User: The target is an antibiotic biosynthesis monooxygenase from the Bacteroidota/Chlorobiota group: MPKPLIRIVTMTFRPECAAAFVQLFDSVSDRIRRSPGCRHLTLLRDVDHPARFTTYSVWDSQDHLDDYRATTLFETTWKETKSMFAEPPVATSYVVERSDGAITSNQPLAGT

The starting design is a 73-residue minibinder: MTVEELLSIAEKYYKEFKEKGDGYETIKELYKFFISKGFSKDIAKLLAQGLFLERFMDDAWDYLIRRYEKLQQ

In silico complex, binder last:
Amino acid sequence: MPKPLIRIVTMTFRPECAAAFVQLFDSVSDRIRRSPGCRHLTLLRDVDHPARFTTYSVWDSQDHLDDYRATTLFETTWKETKSMFAEPPVATSYVVERSDGAITSNQPLAGT
Amino acid sequence: MTVEELLSIAEKYYKEFKEKGDGYETIKELYKFFISKGFSKDIAKLLAQGLFLERFMDDAWDYLIRRYEKLQQ
Repeated sequence: MPKPLIRIVTMTFRPECAAAFVQLFDSVSDRIRRSPGCRHLTLLRDVDHPARFTTYSVWDSQDHLDDYRATTLFETTWKETKSMFAEPPVATSYVVERSDGAITSNQPLAGT
Repeated sequence: MTVEELLSIAEKYYKEFKEKGDGYETIKELYKFFISKGFSKDIAKLLAQGLFLERFMDDAWDYLIRRYEKLQQ
């Protein structure tokens, strides 16, 4: 049974760029969510580091994520995003090993 | 060409880009660079996408492997 892919990207921005990054995310997030195979996209902000953000996204497969990363939408978004980094980003992909809730749906994450 | 040969090629050129700094900012520009080096369209596109990722994220190598294996199917 194919498992959906969870992609987590943590980005640390220069403090003066944090608001600009949120505006960029808002300008593109709906288009990203409409990419083939994208199930979910959430932007998280670190409570202890207000210019550090994490995207949490869920994809039907690694191929769907790879196809999205080959698009002009990704290229232009990422080029602009890079200009605002204070540190190199960290990105990792996961499949769910164990869960007692639905964290791979098209709905926002729910507290338990 | 083997996956190992592809990765060796990528390592050579990506190191060169890191050391020199460059004005190639887009995948299209990087693609033209690899075409000028004599690579086929499919390989030039793949190397350009991988270099773009390597400059901005640290998972370019796994990306290259997955895409090249798919290309060979």

How does it sit?

Advisor: All structures and effects of edits here are inferred by computation, not measured. The binder's Phe52, Leu53 and Phe56 in helix 3, with Met57 in the next loop, cover a patch around target Phe74 and Trp78. Its Asp59 pairs with target Arg7 and Arg69, while helix 4 faces target Asp63, Asp66 and Asp67. Binder Glu25 and Ile27 reach target Lys79 and Glu75, respectively.

User: Each candidate edits the best binder so far, the parent. Take F52N with Y63K. Phe52 packs against target Phe74, Glu75 and Trp78, and Tyr63 against target Asp66. Which way does binding move?

Advisor: Sharply downward in the prediction, with no reliable pose. Losing two aromatic surfaces may explain it, but the edits' effects cannot be separated.

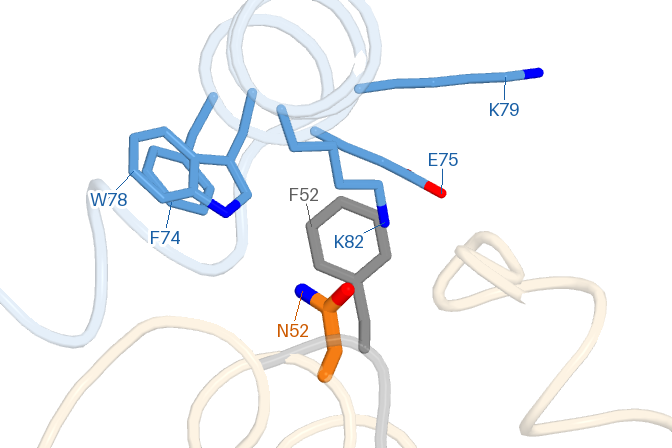
F52N near target Phe74, Glu75 and Trp78, with the old side chain gray, the new one orange and target residues blue. Here and below, any dashes link polar atoms that lie close in one sampled model; the text counts only contacts that most of the models share.

User: Is F52M alone, replacing that same ring, likely to strengthen binding?

Advisor: No, it probably weakens it, and the binder cannot be placed confidently. Methionine is hydrophobic, so the ring's shape seems to matter too.

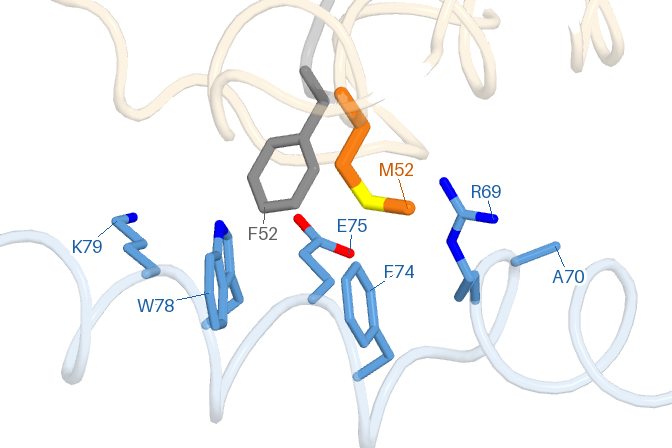
F52M near target Phe74, Glu75 and Trp78.

User: Binder Arg66 touches target Gln62 and forms a salt bridge with target Asp66, though close to the positive target Arg69. Does R66H undermine the parent?

Advisor: Yes, predicted binding falls steeply and the pose becomes uncertain. Shorter and mostly neutral, histidine probably cannot maintain the bridge.

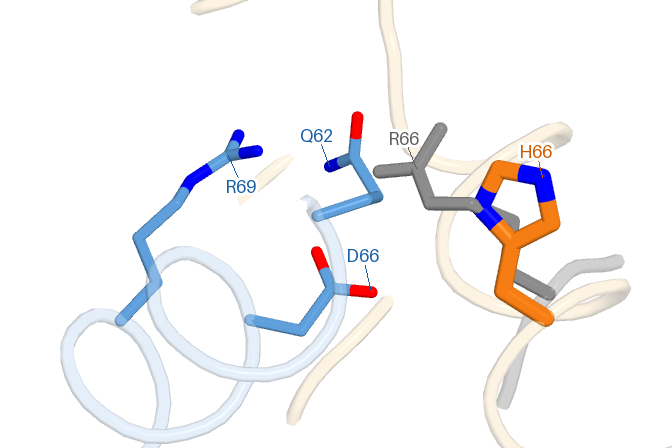
R66H beside target Gln62, Asp66 and Arg69.

User: Binder Arg67 rests on target Asp66 and pairs with target Asp67. Does R67H disrupt association?

Advisor: Yes, severely in the model, leaving no dependable pose. This acidic stretch appears to suit a long, positive side chain.

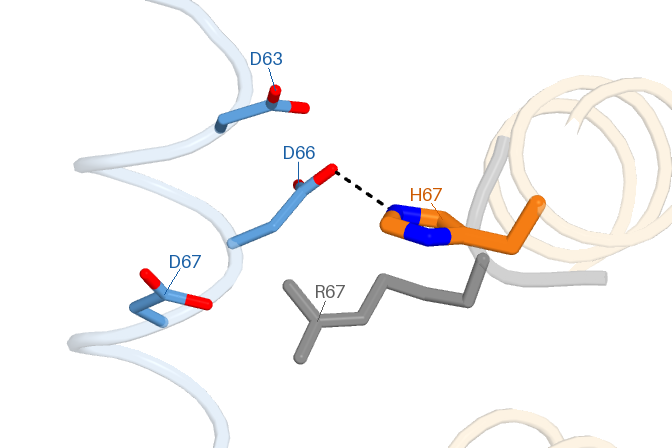
R67H beside target Asp63, Asp66 and Asp67.

User: Would Y63F, at the binder tyrosine lying against target Asp66, be preferred over the parent?

Advisor: Yes, it is predicted to bind better and becomes the parent. Phe63 keeps the contact, and binder Arg67 now also packs against target Asp67. The ring seems sufficient, and dropping the hydroxyl may lower the cost of shedding water.

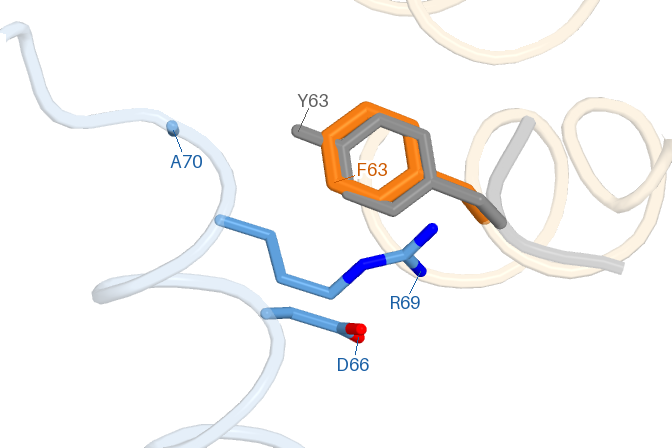
Y63F near target Asp66, Arg69 and Ala70.

User: In this parent, Met57 touches target Val9, Trp78 and Ala91, and binder Lys70 pairs with target Asp67. Which way does binding go with M57Q and K70L?

Advisor: Far downward, by prediction, with no trustworthy pose. A polar amide in a hydrophobic patch or the lost positive charge could each be responsible.

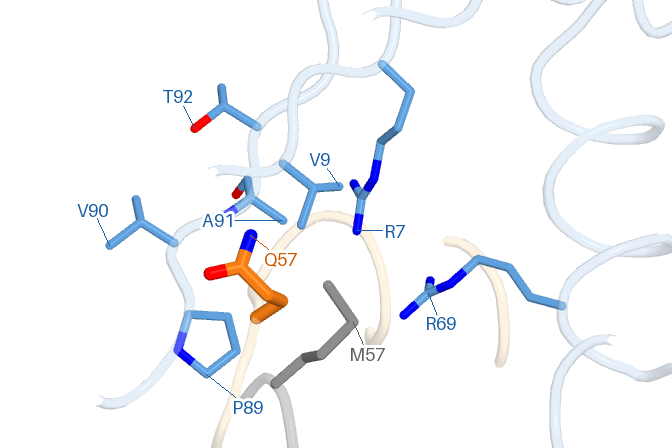
M57Q, laid onto the earlier design's pose, near target Val9, Pro89 and Ala91.

User: Phe56 lies against target Trp78 and Lys82. Is F56I likely to strengthen binding?

Advisor: Yes, likely, and it is carried forward. Ile56 touches only Trp78. Binder Glu25 gains a salt bridge to target Lys79, while binder Arg67 loses its packing on target Asp67. A smaller hydrophobic group may seat better, though the contacts do not settle why.

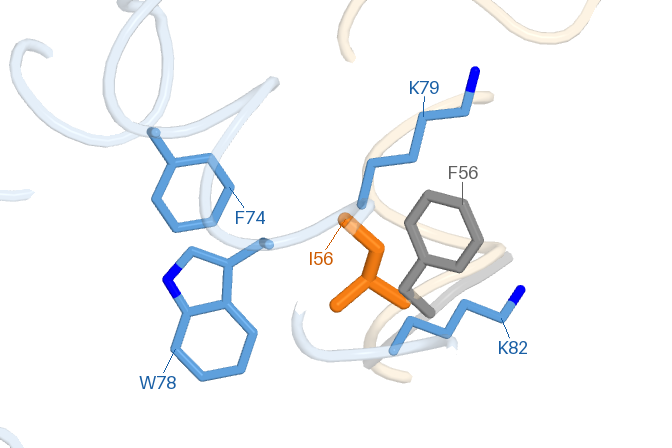
F56I near target Trp78 and Lys82.

User: Trp61, in binder helix 4, has no consistent target contact. Does W61L undermine the parent?

Advisor: Yes, the predicted loss is large, and no clear pose emerges. Interface contacts cannot explain this; the tryptophan may support the binder's own fold.

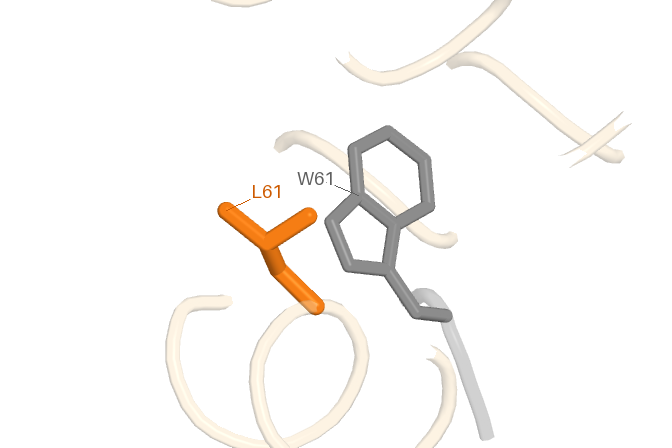
W61L, laid onto the earlier design's pose, with no target residue close enough to draw.

User: Ile27 packs against target Glu75 and makes a backbone hydrogen bond to it, while Met57 now touches target Val9 and Trp78. Do I27V and M57F together disrupt association?

Advisor: No, they are predicted to promote it, and both enter the parent. Val27 retains both interactions. Phe57 meets target Phe74, Trp78, Pro89 and Ala91, binder Gln49 reaches target Ala70, and Ile56 picks up target Lys82. The ring plausibly fills the hydrophobic patch better, but neither edit can be credited alone.

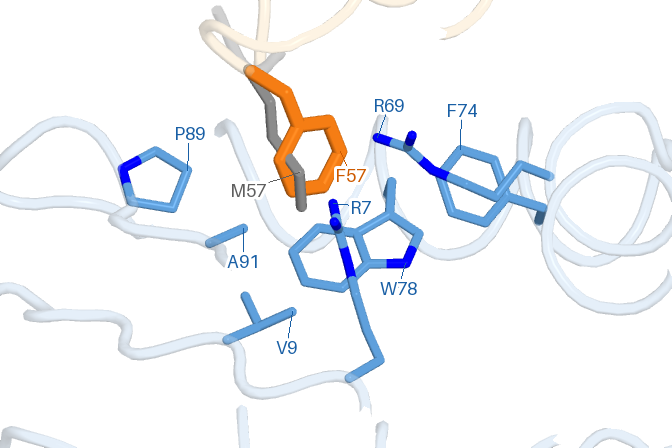
M57F among target Phe74, Trp78, Pro89 and Ala91.

User: Leu53 sits against target Arg69 and Phe74. Would L53F be preferred?

Advisor: No, the parent is expected to bind far better. Phe53 has the same partners, so the contacts give no explanation; the ring may simply be too bulky.

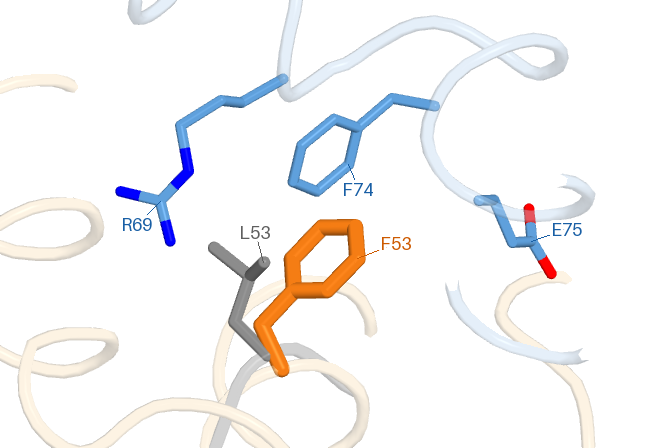
L53F beside target Arg69 and Phe74.

User: Phe52 now touches just target Glu75, and binder Arg66 still meets target Gln62 and Asp66, near Arg69. Which way do F52M and R66I move binding?

Advisor: Steeply downward in the model, without a credible pose. F52M alone was already unfavorable in an earlier parent, and isoleucine cannot form a salt bridge, so both may contribute.

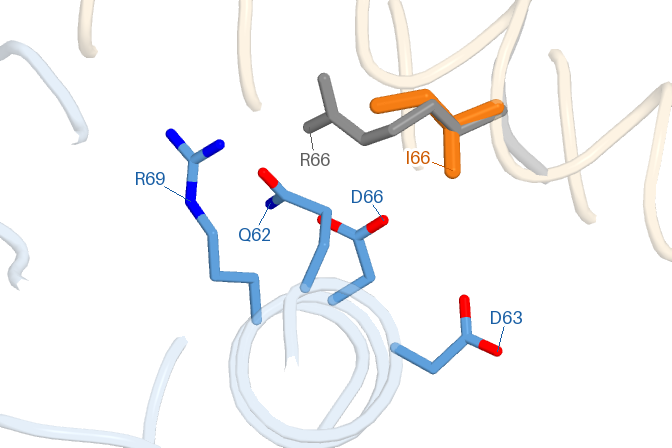
R66I, laid onto the earlier design's pose, near target Gln62, Asp66 and Arg69.

User: Arg55 has a backbone hydrogen bond with target Lys82. Is R55M likely to strengthen binding?

Advisor: No, it is probably neutral, so the parent stays. Met55 keeps the bond, which apparently does not need arginine's side chain.

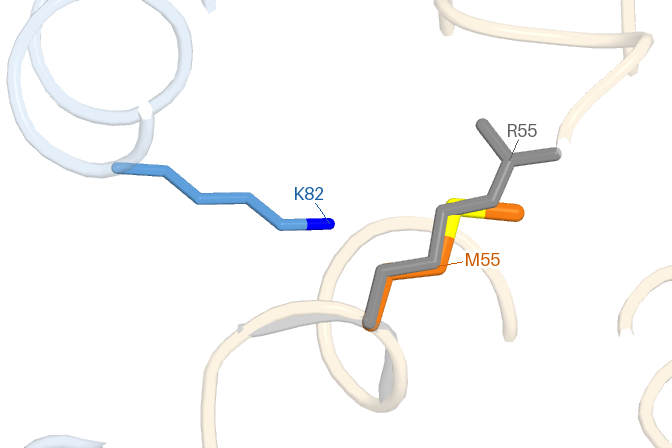
R55M beside target Lys82.

User: In this parent, Glu25 only grazes target Lys79. Does E25D undermine anything?

Advisor: No, it keeps pace in predicted binding and is not adopted. Asp25 brushes Lys79 just as lightly, suggesting little depends on this contact.

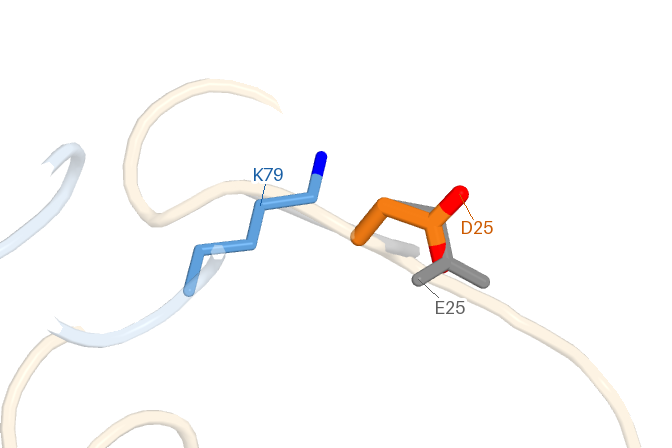
E25D near target Lys79.

User: Consider R55W with I56D, where Arg55 bonds to target Lys82 and Ile56 packs against target Trp78 and Lys82. Is association disrupted?

Advisor: Yes, heavily in the prediction, and the binder shifts. Trp55 lies along target Lys82, Phe85 and Glu87 through Pro89, and Asp56 hydrogen-bonds to target Ala91's backbone. Binder Thr26 and Phe52 also gain contacts, but Phe57 leaves target Phe74 and Trp78, and Gln49 leaves target Ala70. The new contacts seemingly cannot replace that central packing, whichever edit drives the shift.

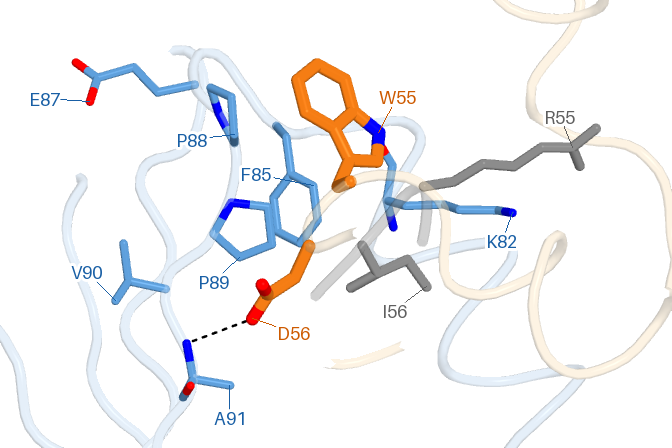
R55W and I56D near target Lys82, Phe85, Pro89 and Ala91, with the old binder laid onto the new pose.

User: Binder Phe63 rests on target Asp66. Would F63V be preferred?

Advisor: No, the parent has better predicted binding. Val63 hardly reaches target Asp66 and Arg69. Binder Arg67 loses its packing on Asp66, although binder Arg66 no longer sits close to Arg69's like charge. Valine is probably too short to replace the ring.

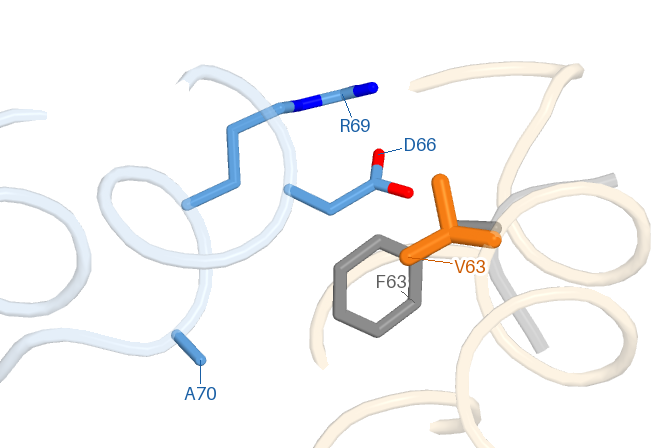
F63V near target Asp66, Arg69 and Ala70.

User: Phe57 contacts target Phe74, Trp78, Pro89 and Ala91. Which way does binding go with F57W?

Advisor: Strongly downward, as computed. Trp57 keeps those partners and adds target Val9, but Gln49 loses target Ala70 and Leu53 loses target Arg69. The larger ring may prop helix 3 away.

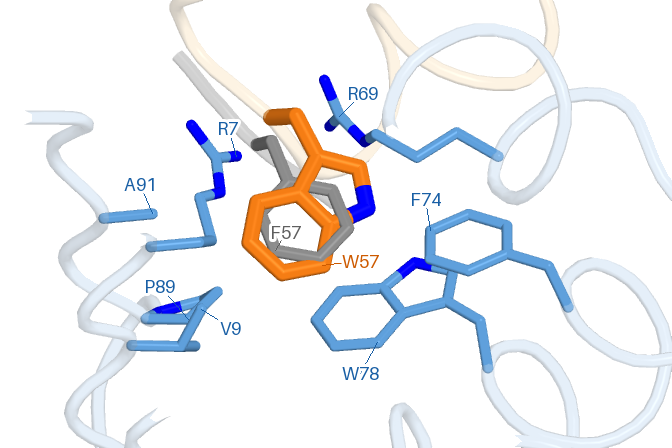
F57W among target Val9, Phe74, Trp78, Pro89 and Ala91.

User: Asp59 forms salt bridges with target Arg7 and Arg69. Is D59S likely to strengthen binding?

Advisor: No, it probably weakens it greatly. Ser59 makes no lasting target contact, and Ile56 loses target Lys82. The negative charge appears to anchor this loop between the arginines.

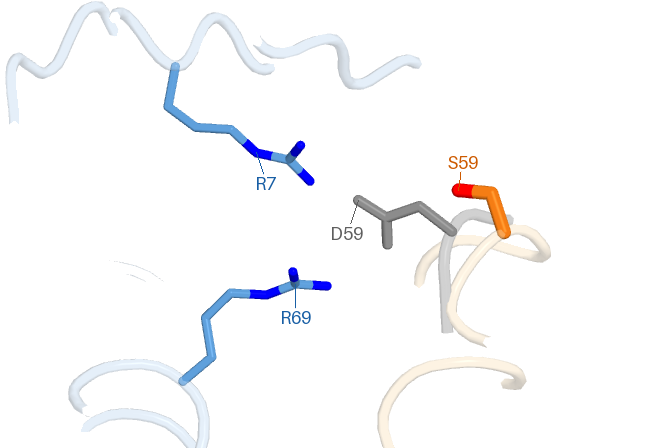
D59S near target Arg7 and Arg69.

User: Does F57Y, adding a hydroxyl to the ring that meets target Phe74, Trp78, Pro89 and Ala91, undermine the parent?

Advisor: Yes, predicted binding drops a long way. Tyr57 keeps those contacts and reaches target Val9, while Gln49 loses target Ala70 and Ile56 loses target Lys82. As with tryptophan, a larger, more polar group seems to fit poorly.

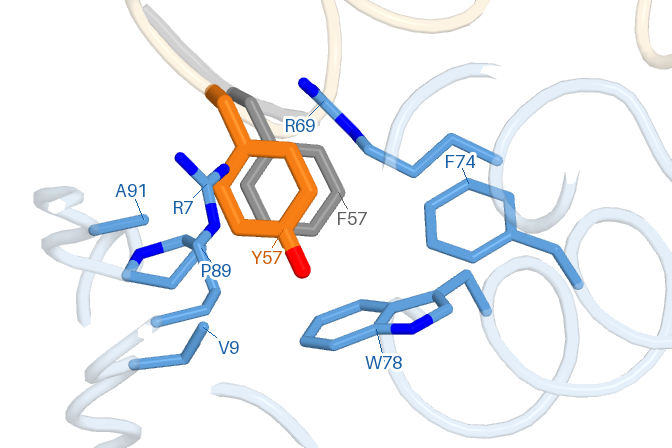
F57Y among target Val9, Phe74, Trp78, Pro89 and Ala91.

User: Val27 holds target Glu75 through packing and a backbone hydrogen bond. Does V27Q disrupt association?

Advisor: Yes, the modelled association weakens. Gln27 retains both interactions, but binder Gln49 loses target Ala70. A branched hydrophobic residue may position this region better, though the local contacts do not show why.

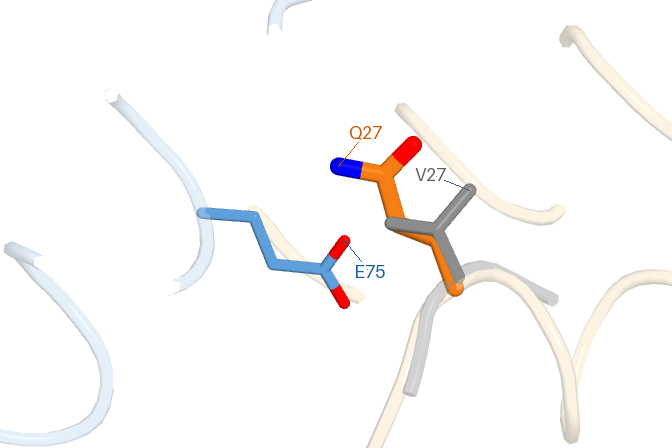
V27Q beside target Glu75.

User: Which design is best overall?

Advisor: The one carrying I27V, F56I, M57F and Y63F, with a confidently modelled interface and far better predicted binding than the start: MTVEELLSIAEKYYKEFKEKGDGYETVKELYKFFISKGFSKDIAKLLAQGLFLERIFDDAWDFLIRRYEKLQQ

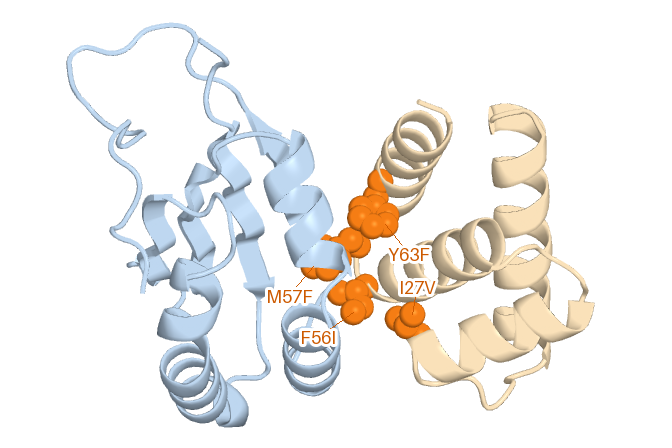
The final complex, with the target pale blue, the binder pale orange and side chains that differ from the start as orange spheres.

User: What does this target want from a binder?

Advisor: The predictions favor closely fitted hydrophobic side chains around target Phe74 and Trp78, flanked by complementary charges. On the binder, that means Phe52, Leu53, Ile56 and Phe57, plus Asp59 for target Arg7 and Arg69. Arg66 and Arg67 suit target Asp66 and Asp67, with Phe63 packing alongside. Val27 fits by target Glu75, and Trp61 is worth keeping despite making no steady contact. Positions 25 and 55 tolerate the modest swaps tried.

The predictions disfavor removing those charges, replacing the rings at 52, 61 or 63 with smaller groups, enlarging Leu53 or Phe57, and putting glutamine at 27. Extra contacts appear to be of little use when they displace the packing around them.